# Nanobody variants against a stress-response A/B barrel protein

The target is a stress-response A/B barrel domain-containing protein from Micrococcales.

Target sequence: MSLRHIVLWRLDADDADTRALHAEELRTRLEGLQDVIPEIDSIQVGPNVAFPGANWDVALVSEFADAEALERYIVHPAHQEVVEFVRSVTKDRAAIDVPL

Starting nanobody, numbered sequentially along the chain: EVQLLESGGGEVQPGGSLRLSCAASGFTFGDYIMSWYRQAPGKQREWVSTISILGPTGYAESVKGRFTISRDNAKNTLYLQMSSLRAEDTAVYYCAKTDYGYNGPVSIADERYWGQGTLVTVKP

Predicted structure:
Amino acid sequence: MSLRHIVLWRLDADDADTRALHAEELRTRLEGLQDVIPEIDSIQVGPNVAFPGANWDVALVSEFADAEALERYIVHPAHQEVVEFVRSVTKDRAAIDVPL
Amino acid sequence: EVQLLESGGGEVQPGGSLRLSCAASGFTFGDYIMSWYRQAPGKQREWVSTISILGPTGYAESVKGRFTISRDNAKNTLYLQMSSLRAEDTAVYYCAKTDYGYNGPVSIADERYWGQGTLVTVKP
């Protein structure tokens, strides 16, 4: 069953310039995984542009052919390396996996 | 309460083998992604291997082909079979409950999800 993997983060930094730099680095590193992880059918990462006091800060929307493909992505060494960066710049995470 | 207890460490000659075990309790073991990390003296803790729920496994490049991660969900136990051991494999090895909803692999600072570690020493 194809699925859409959606992740939301809150950035740890308070300074607007640092928050923008970290959001762009998240985008670059996570979207770049598509070049090395063939299980990723699509991946897009972007910053929140509305309601900054209420909404989460960065979103990832990705698609996988099934749950096993998603799990291969999770255990992939390139993904594990990016996760270490994600942990260093974020303070909160939410995720959902929905059918396509 | 989550509890993870590593065992099976010891001294070994280069080229030798060891099997590490991690006994888990306090959560539904089969529902979680599990990982091994290691920390050599004076270095940061580094990722070694991860095993997912449906069976996919991943390995750090430095151990690929030499280490095999496995799990026995009926015994709530995670394993790491290590072979062709080298001096650079000397480290304390930690079992980790990977909370998928908590930013992937367990943070080095979040001790709720780590075991106490088991020392592996590969003699020169």
């Amino acid at each position: 069953m194809s699925l859409r993997h959606i992740v939301l983060w809150r950035l740890d930094a308070d300074d607007a310039d640092t928050r923008a730099l970290h959001a762009e680095e998240l985008r670059t590193r996570l979207e770049g995984l598509q070049d090395v992880i063939p299980e990723i059918d699509s991946i897009q990462v972007g910053p929140n542009v509305a309601f900054p006091g209420a909404n989460w800060d960065v979103a990832l929307v990705s698609e996988f052919a099934d749950a096993e493909a998603l799990e291969r992505y999770i255990v992939h060494p390139a993904h594990q390396e990016v996760v270490e960066f994600v942990r260093s710049v974020t303070k909160d995470r939410a995720a959902i996996d929905v059918p396509l | 309460e989550v509890q993870l207890l590593e065992s099976g460490g010891g001294e070994v000659q280069p080229g030798g083998s060891l099997r590490l075990s991690c006994a888990a309790s306090g959560f539904t073991f089969g529902d979680y992604i599990m990982s091994w990390y290691r920390q050599a003296p004076g270095k940061q803790r580094e990722w070694v291997s991860t095993i997912s729920i449906l069976g996919p496994t991943g390995y750090a490049e430095s151990v690929k082909g030499r280490f095999t991660i496995s799990r026995d969900n009926a015994k709530n136990t995670l394993y790491l079979q290590m072979s062709s051991l080298r001096a650079e494999d000397t480290a304390v090895y930690y079992c980790a409950k990977t909370d998928y909803g908590y930013n992937g692999p367990v943070s080095i600072a979040d001790e709720r999800y780590w075991g106490q570690g088991t020392l592996v020493t590969v003699k020169p």

All structures and binding effects described here are computed predictions, not measurements.

## CDR2 and CDR3 around the target helix

The first candidate puts histidine in place of the binder's Ser52, which hydrogen-bonds to target Glu71, and tyrosine in place of Ser107, which has no stable contact. The predicted effect is much weaker binding. No reliable binding mode emerges. Histidine may crowd the helix carrying Glu71, although either mutation could be responsible.

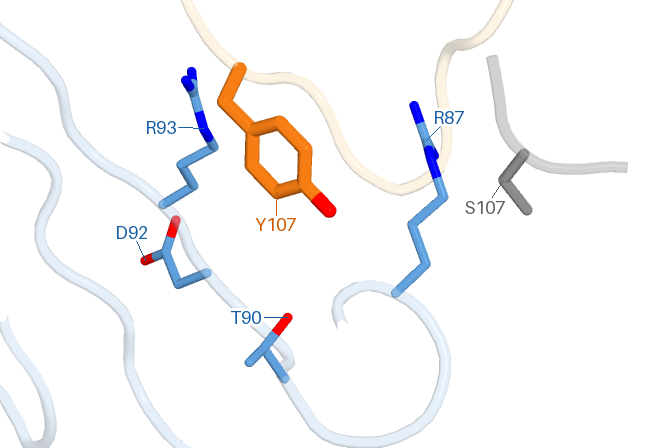
Tyrosine (orange) in place of Ser107 (gray), overlaid on the earlier pose, with target Arg87, Thr90, Asp92 and Arg93 in blue. Throughout, dashed lines are the polar contacts of just the one model drawn; the text counts only contacts that most of the models share.

Next comes glutamate in place of Asn103, a CDR3 residue that grazes target Arg93. Predicted binding stays about where it was. In a shifted pose, Glu103 forms a salt bridge with target Arg93 and hydrogen bonds to His5, Tyr73 and His79. Binder Tyr100 leaves target His5 and Ile74, which may offset those gains. The mutation is not kept.

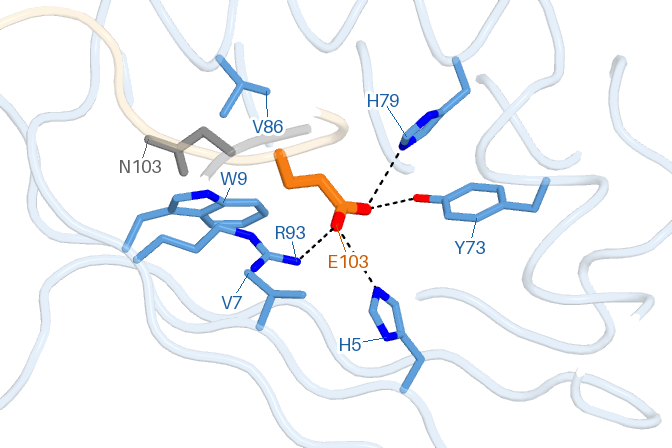
Glutamate in place of Asn103, with target His5, Trp9, Tyr73, His79 and Arg93.

Another candidate has histidine in place of both Ile53, whose backbone bonds to target Glu71, and Pro105, which lacks a steady partner. The binder is then expected to hold on more loosely than the starting design. His53 hydrogen-bonds to target Glu71 and His105 rests against target Arg93, but the pose moves and binder Leu54 loses target Glu68, suggesting a poorer fit along the helix.

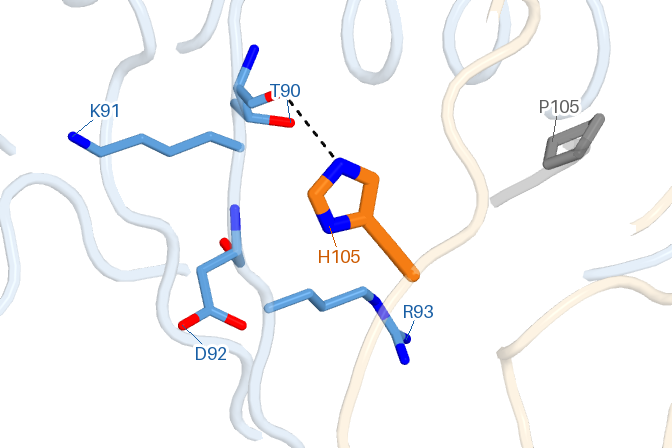
Histidine in place of Pro105, with the old binder overlaid on the new pose beside target Thr90 to Arg93.

Proline in place of the binder's Gly58, which brushes target Val75, is assessed with methionine in place of Tyr100, which contacts target His5, Ile74 and Arg93. The candidate is predicted to underperform the starting design by a wide margin. It cannot be placed reliably, perhaps because proline constrains the backbone or because aromatic packing is lost.

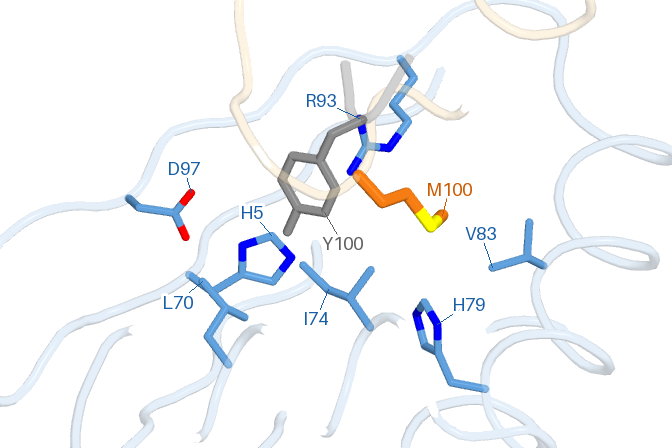
Methionine in place of Tyr100, with target His5, Ile74 and Arg93.

Within CDR2, alanine in place of Thr50 accompanies tyrosine in place of Leu54. The threonine touches target Val75, and the leucine lies across target Ala67, Glu68 and Glu71. Together, the mutations shift modelled binding unfavorably. Ala50 still reaches Val75, but the pose changes and Tyr54 keeps only Glu71, so leucine may suit this helical surface better.

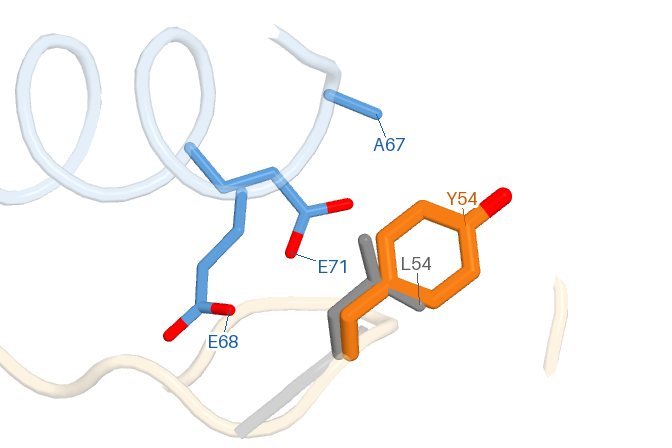
Tyrosine in place of Leu54, with target Ala67, Glu68 and Glu71.

Glutamate in place of Ser52 changes only the binder serine that bonds to target Glu71. Binding is predicted to become far weaker. No dependable pose is found, plausibly because a longer, negatively charged side chain has to fit beside the target's own glutamate.

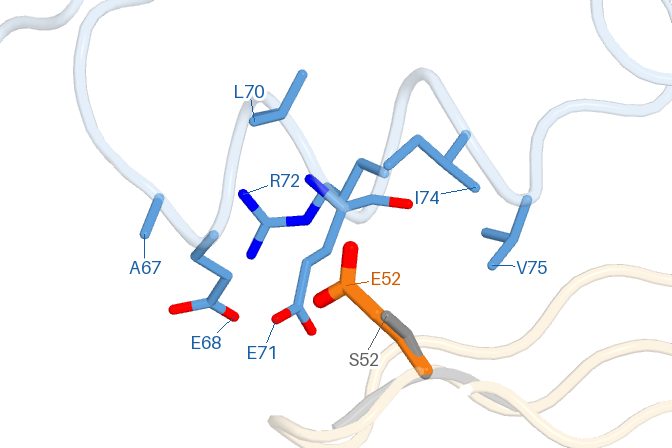
Glutamate in place of Ser52, overlaid on the earlier pose beside target Glu68, Glu71 and Val75.

The next binder carries leucine in place of Thr57 and aspartate in place of Asn103, residues that only skim target Val75 and Arg93, respectively. For this pair, computed binding gets much worse. The binder has no well-defined placement, which such light original contacts do not explain.

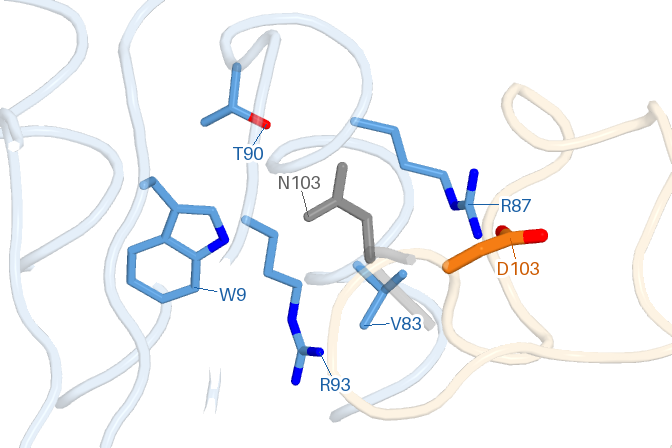
Aspartate in place of Asn103, overlaid on the earlier pose beside target Trp9, Arg87 and Arg93.

Aspartate in place of the binder's Leu54, which contacts target Ala67, Glu68 and Glu71, comes with tyrosine in place of the unengaged Ser107. After these mutations, the predicted hold is looser than the starting design's. Tyr107 reaches target Arg87, Thr90 and Lys91 in a shifted pose. However, Asp54 sits close to target Glu71 and binder Ile53 loses its backbone bond there, so charge repulsion and lost packing may outweigh the gain.

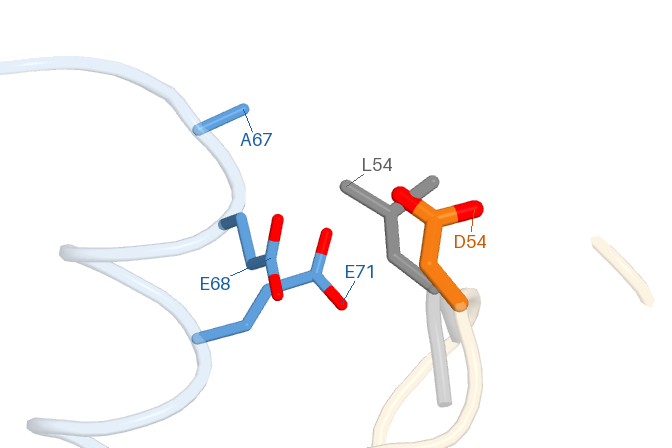
Aspartate in place of Leu54, with target Ala67, Glu68 and Glu71.

Tyrosine in place of the binder's Thr57, at the edge of target Val75, is assessed alone. In the prediction, it falls far short of the starting design. Again no reliable pose forms. Taken with the leucine candidate, this suggests that position 57 tolerates larger side chains poorly.

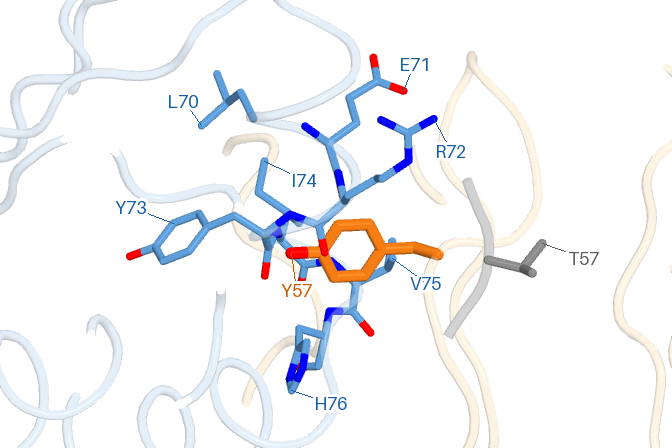
Tyrosine in place of Thr57, overlaid on the earlier pose beside target Leu70 to His76.

In CDR3, glycine in place of Asn103, which lightly touches target Arg93, is paired with tyrosine in place of Arg112, which has no lasting contact. Placed in the starting design, they shift predicted binding favorably, and both are carried forward. Neither new residue steadily touches the target, and binder Tyr100 loses target His5, so contacts do not explain the gain. Greater loop flexibility or reduced positive charge might contribute.

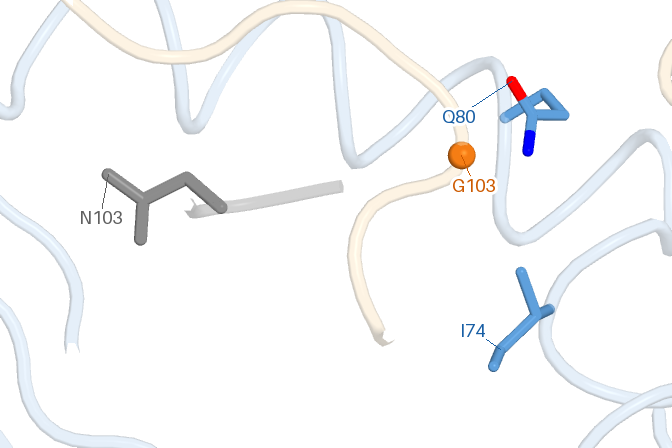
Glycine in place of Asn103, with the old binder overlaid on the new pose beside target Ile74 and Gln80.

The best design so far then receives arginine in place of Ser52, a hydrogen-bond partner of target Glu71. Binding is predicted to get much weaker. No credible pose results, even though arginine complements the glutamate's charge. With histidine, glutamate and arginine all appearing in poor candidates, size is the likeliest common problem.

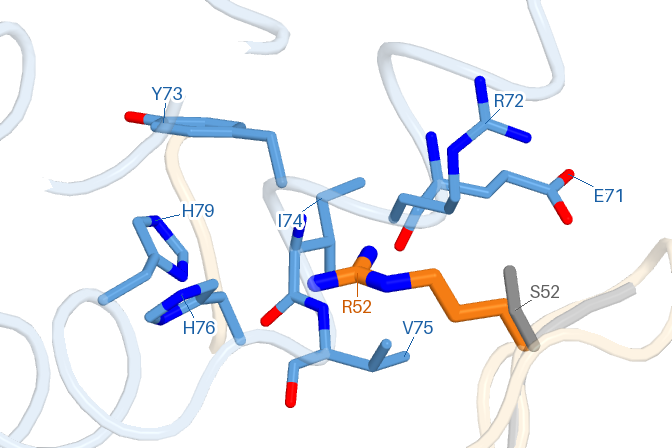
Arginine in place of Ser52, overlaid on the earlier pose beside target Glu71, Ile74 and Val75.

## CDR3 and the target arginines

Aspartate in place of Glu111 shortens a binder side chain that has no consistent target contact. Here, modelled binding gets better, and the mutation is kept. Asp111 forms salt bridges with target Arg87 and Arg93, while binder Ile108 gains packing against Arg87. Since the charge is unchanged, the shorter side chain probably positions its carboxylate better.

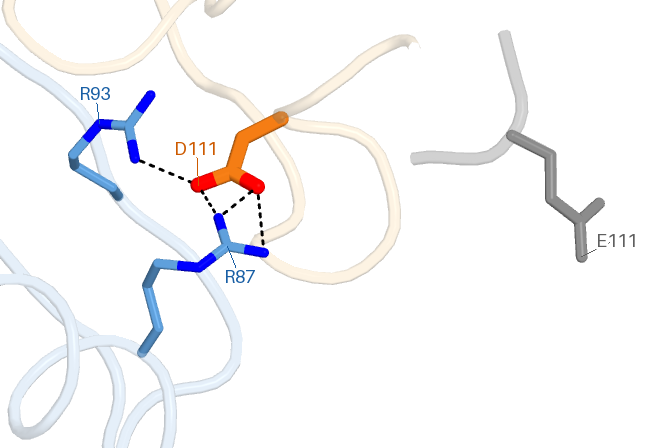
Aspartate in place of Glu111, with the old binder overlaid on the new pose beside target Arg87 and Arg93.

The following candidate has asparagine in place of both Asp99, which makes a backbone hydrogen bond with target Arg93, and Asp111, which pairs with target Arg87 and Arg93. The binder is predicted to grip more loosely than the best design so far. Neither asparagine keeps a stable contact, and the pose shifts. Binder Val106 and Ile108 lose their backbone bonds to target Arg93 and Lys91, suggesting that one or both negative charges help seat the loop.

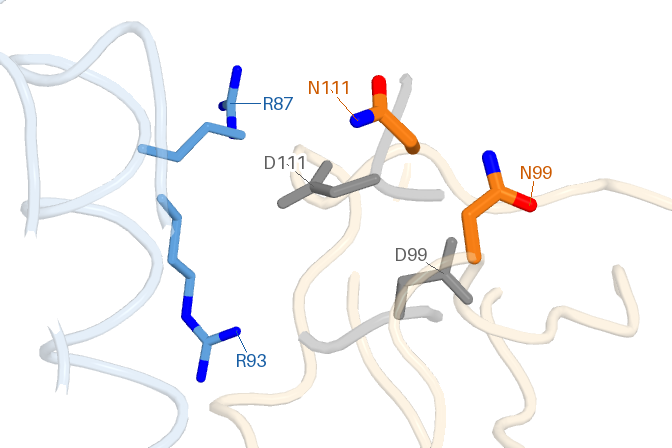
Asparagine in place of Asp111 and Asp99, with target Arg87 and Arg93.

Serine in place of Thr50, which touches target Val75, is assessed with tryptophan in place of Asp111, the partner of both target arginines. The binder is computed to underperform the best design so far. Ser50 retains the Val75 contact, and Trp111 lies against target Val86, Arg87 and Arg93. That packing may not compensate for the lost salt bridges, though the serine could also contribute.

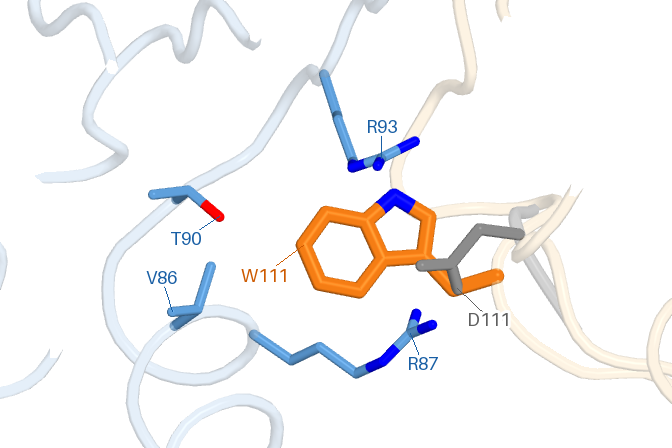
Tryptophan in place of Asp111, with target Val86, Arg87, Thr90 and Arg93.

Asparagine in place of Asp99, which bonds to target Arg93, now accompanies glutamate in place of Ile108. This isoleucine nestles among target Arg87, Thr90, Lys91 and Asp92 and pairs its backbone with Lys91. In the best design so far, the mutations shift expected binding unfavorably. Glu108 makes no steady contact and Asn99 only grazes Arg93. Position 108 may need nonpolar packing more than charge, but its effect is not isolated.

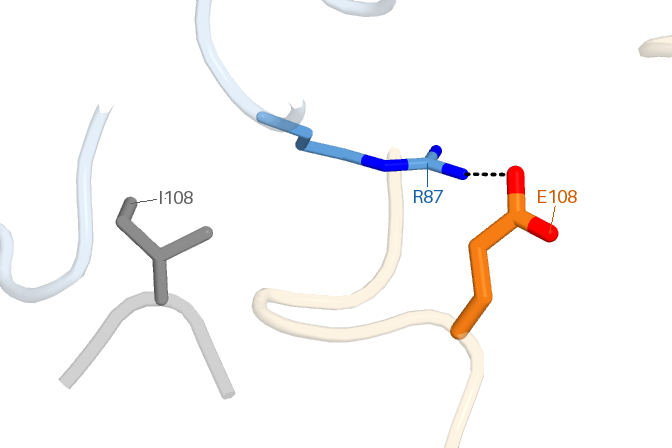
Glutamate in place of Ile108, with the old binder overlaid on the new pose beside target Arg87.

## Positions facing target Glu71 and Arg87

Alanine in place of the binder's Ser52, which hydrogen-bonds to target Glu71, is combined with glutamate in place of Thr98, which has no regular partner. The predicted effect is stronger binding than in the best design so far, and both are kept. Ala52 fits against Glu71 without the hydrogen bond, and Glu98 forms a salt bridge with target Arg87. A compact side chain and a new charge pair could each help, and their effects cannot be separated.

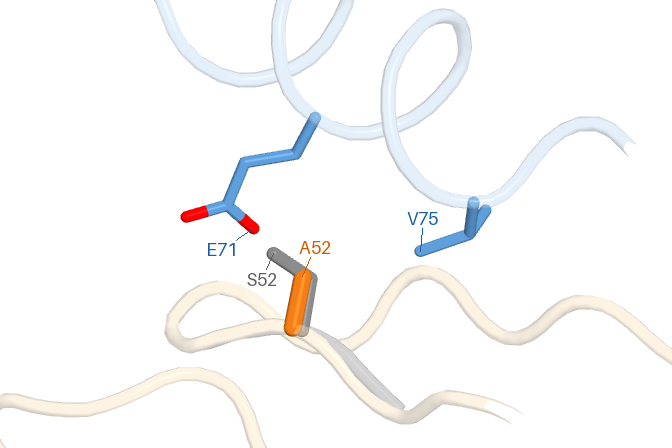
Alanine in place of Ser52, with target Glu71 and Val75.

## The whole interface

The best design overall carries Ala52, Glu98, Gly103, Asp111 and Tyr112. Its interface is modelled with confidence, and it is predicted to bind far better than the starting nanobody.

Final sequence: EVQLLESGGGEVQPGGSLRLSCAASGFTFGDYIMSWYRQAPGKQREWVSTIAILGPTGYAESVKGRFTISRDNAKNTLYLQMSSLRAEDTAVYYCAKEDYGYGGPVSIADDYYWGQGTLVTVKP

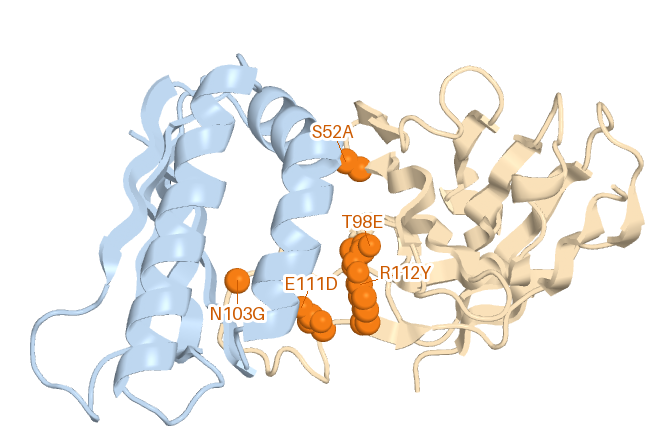
The final complex, with the target pale blue, the binder pale orange and side chains that differ from the start as orange spheres.

Along the target's helical surface, the predictions favor close packing. Binder Leu54 and Pro56 cover target Ala67, Glu68, Glu71 and Arg72, while the backbone at 53 and 54 bonds to Glu71. Binder Ile33 and Tyr100 meet target Ile74, Thr50 meets target Val75, and Trp47 meets target Pro77 and Gln80. Position 52 is best kept small and need not be polar.

In CDR3, they favor nonpolar Ile108, backbone pairing from Val106 and Ile108 to the target strand, and well-placed acidic residues near the target arginines. Aspartate is preferred at 111, although its salt bridges are not evident in the final model, where Glu98 pairs with target Arg87 and Tyr112 hydrogen-bonds to it.

The predictions argue against bulk at binder positions 52 and 57. Less certainly, because the mutations come in pairs, they also disfavor acidic residues at 54 or 108, replacing Tyr100, and removing the negative charges at 99 and 111.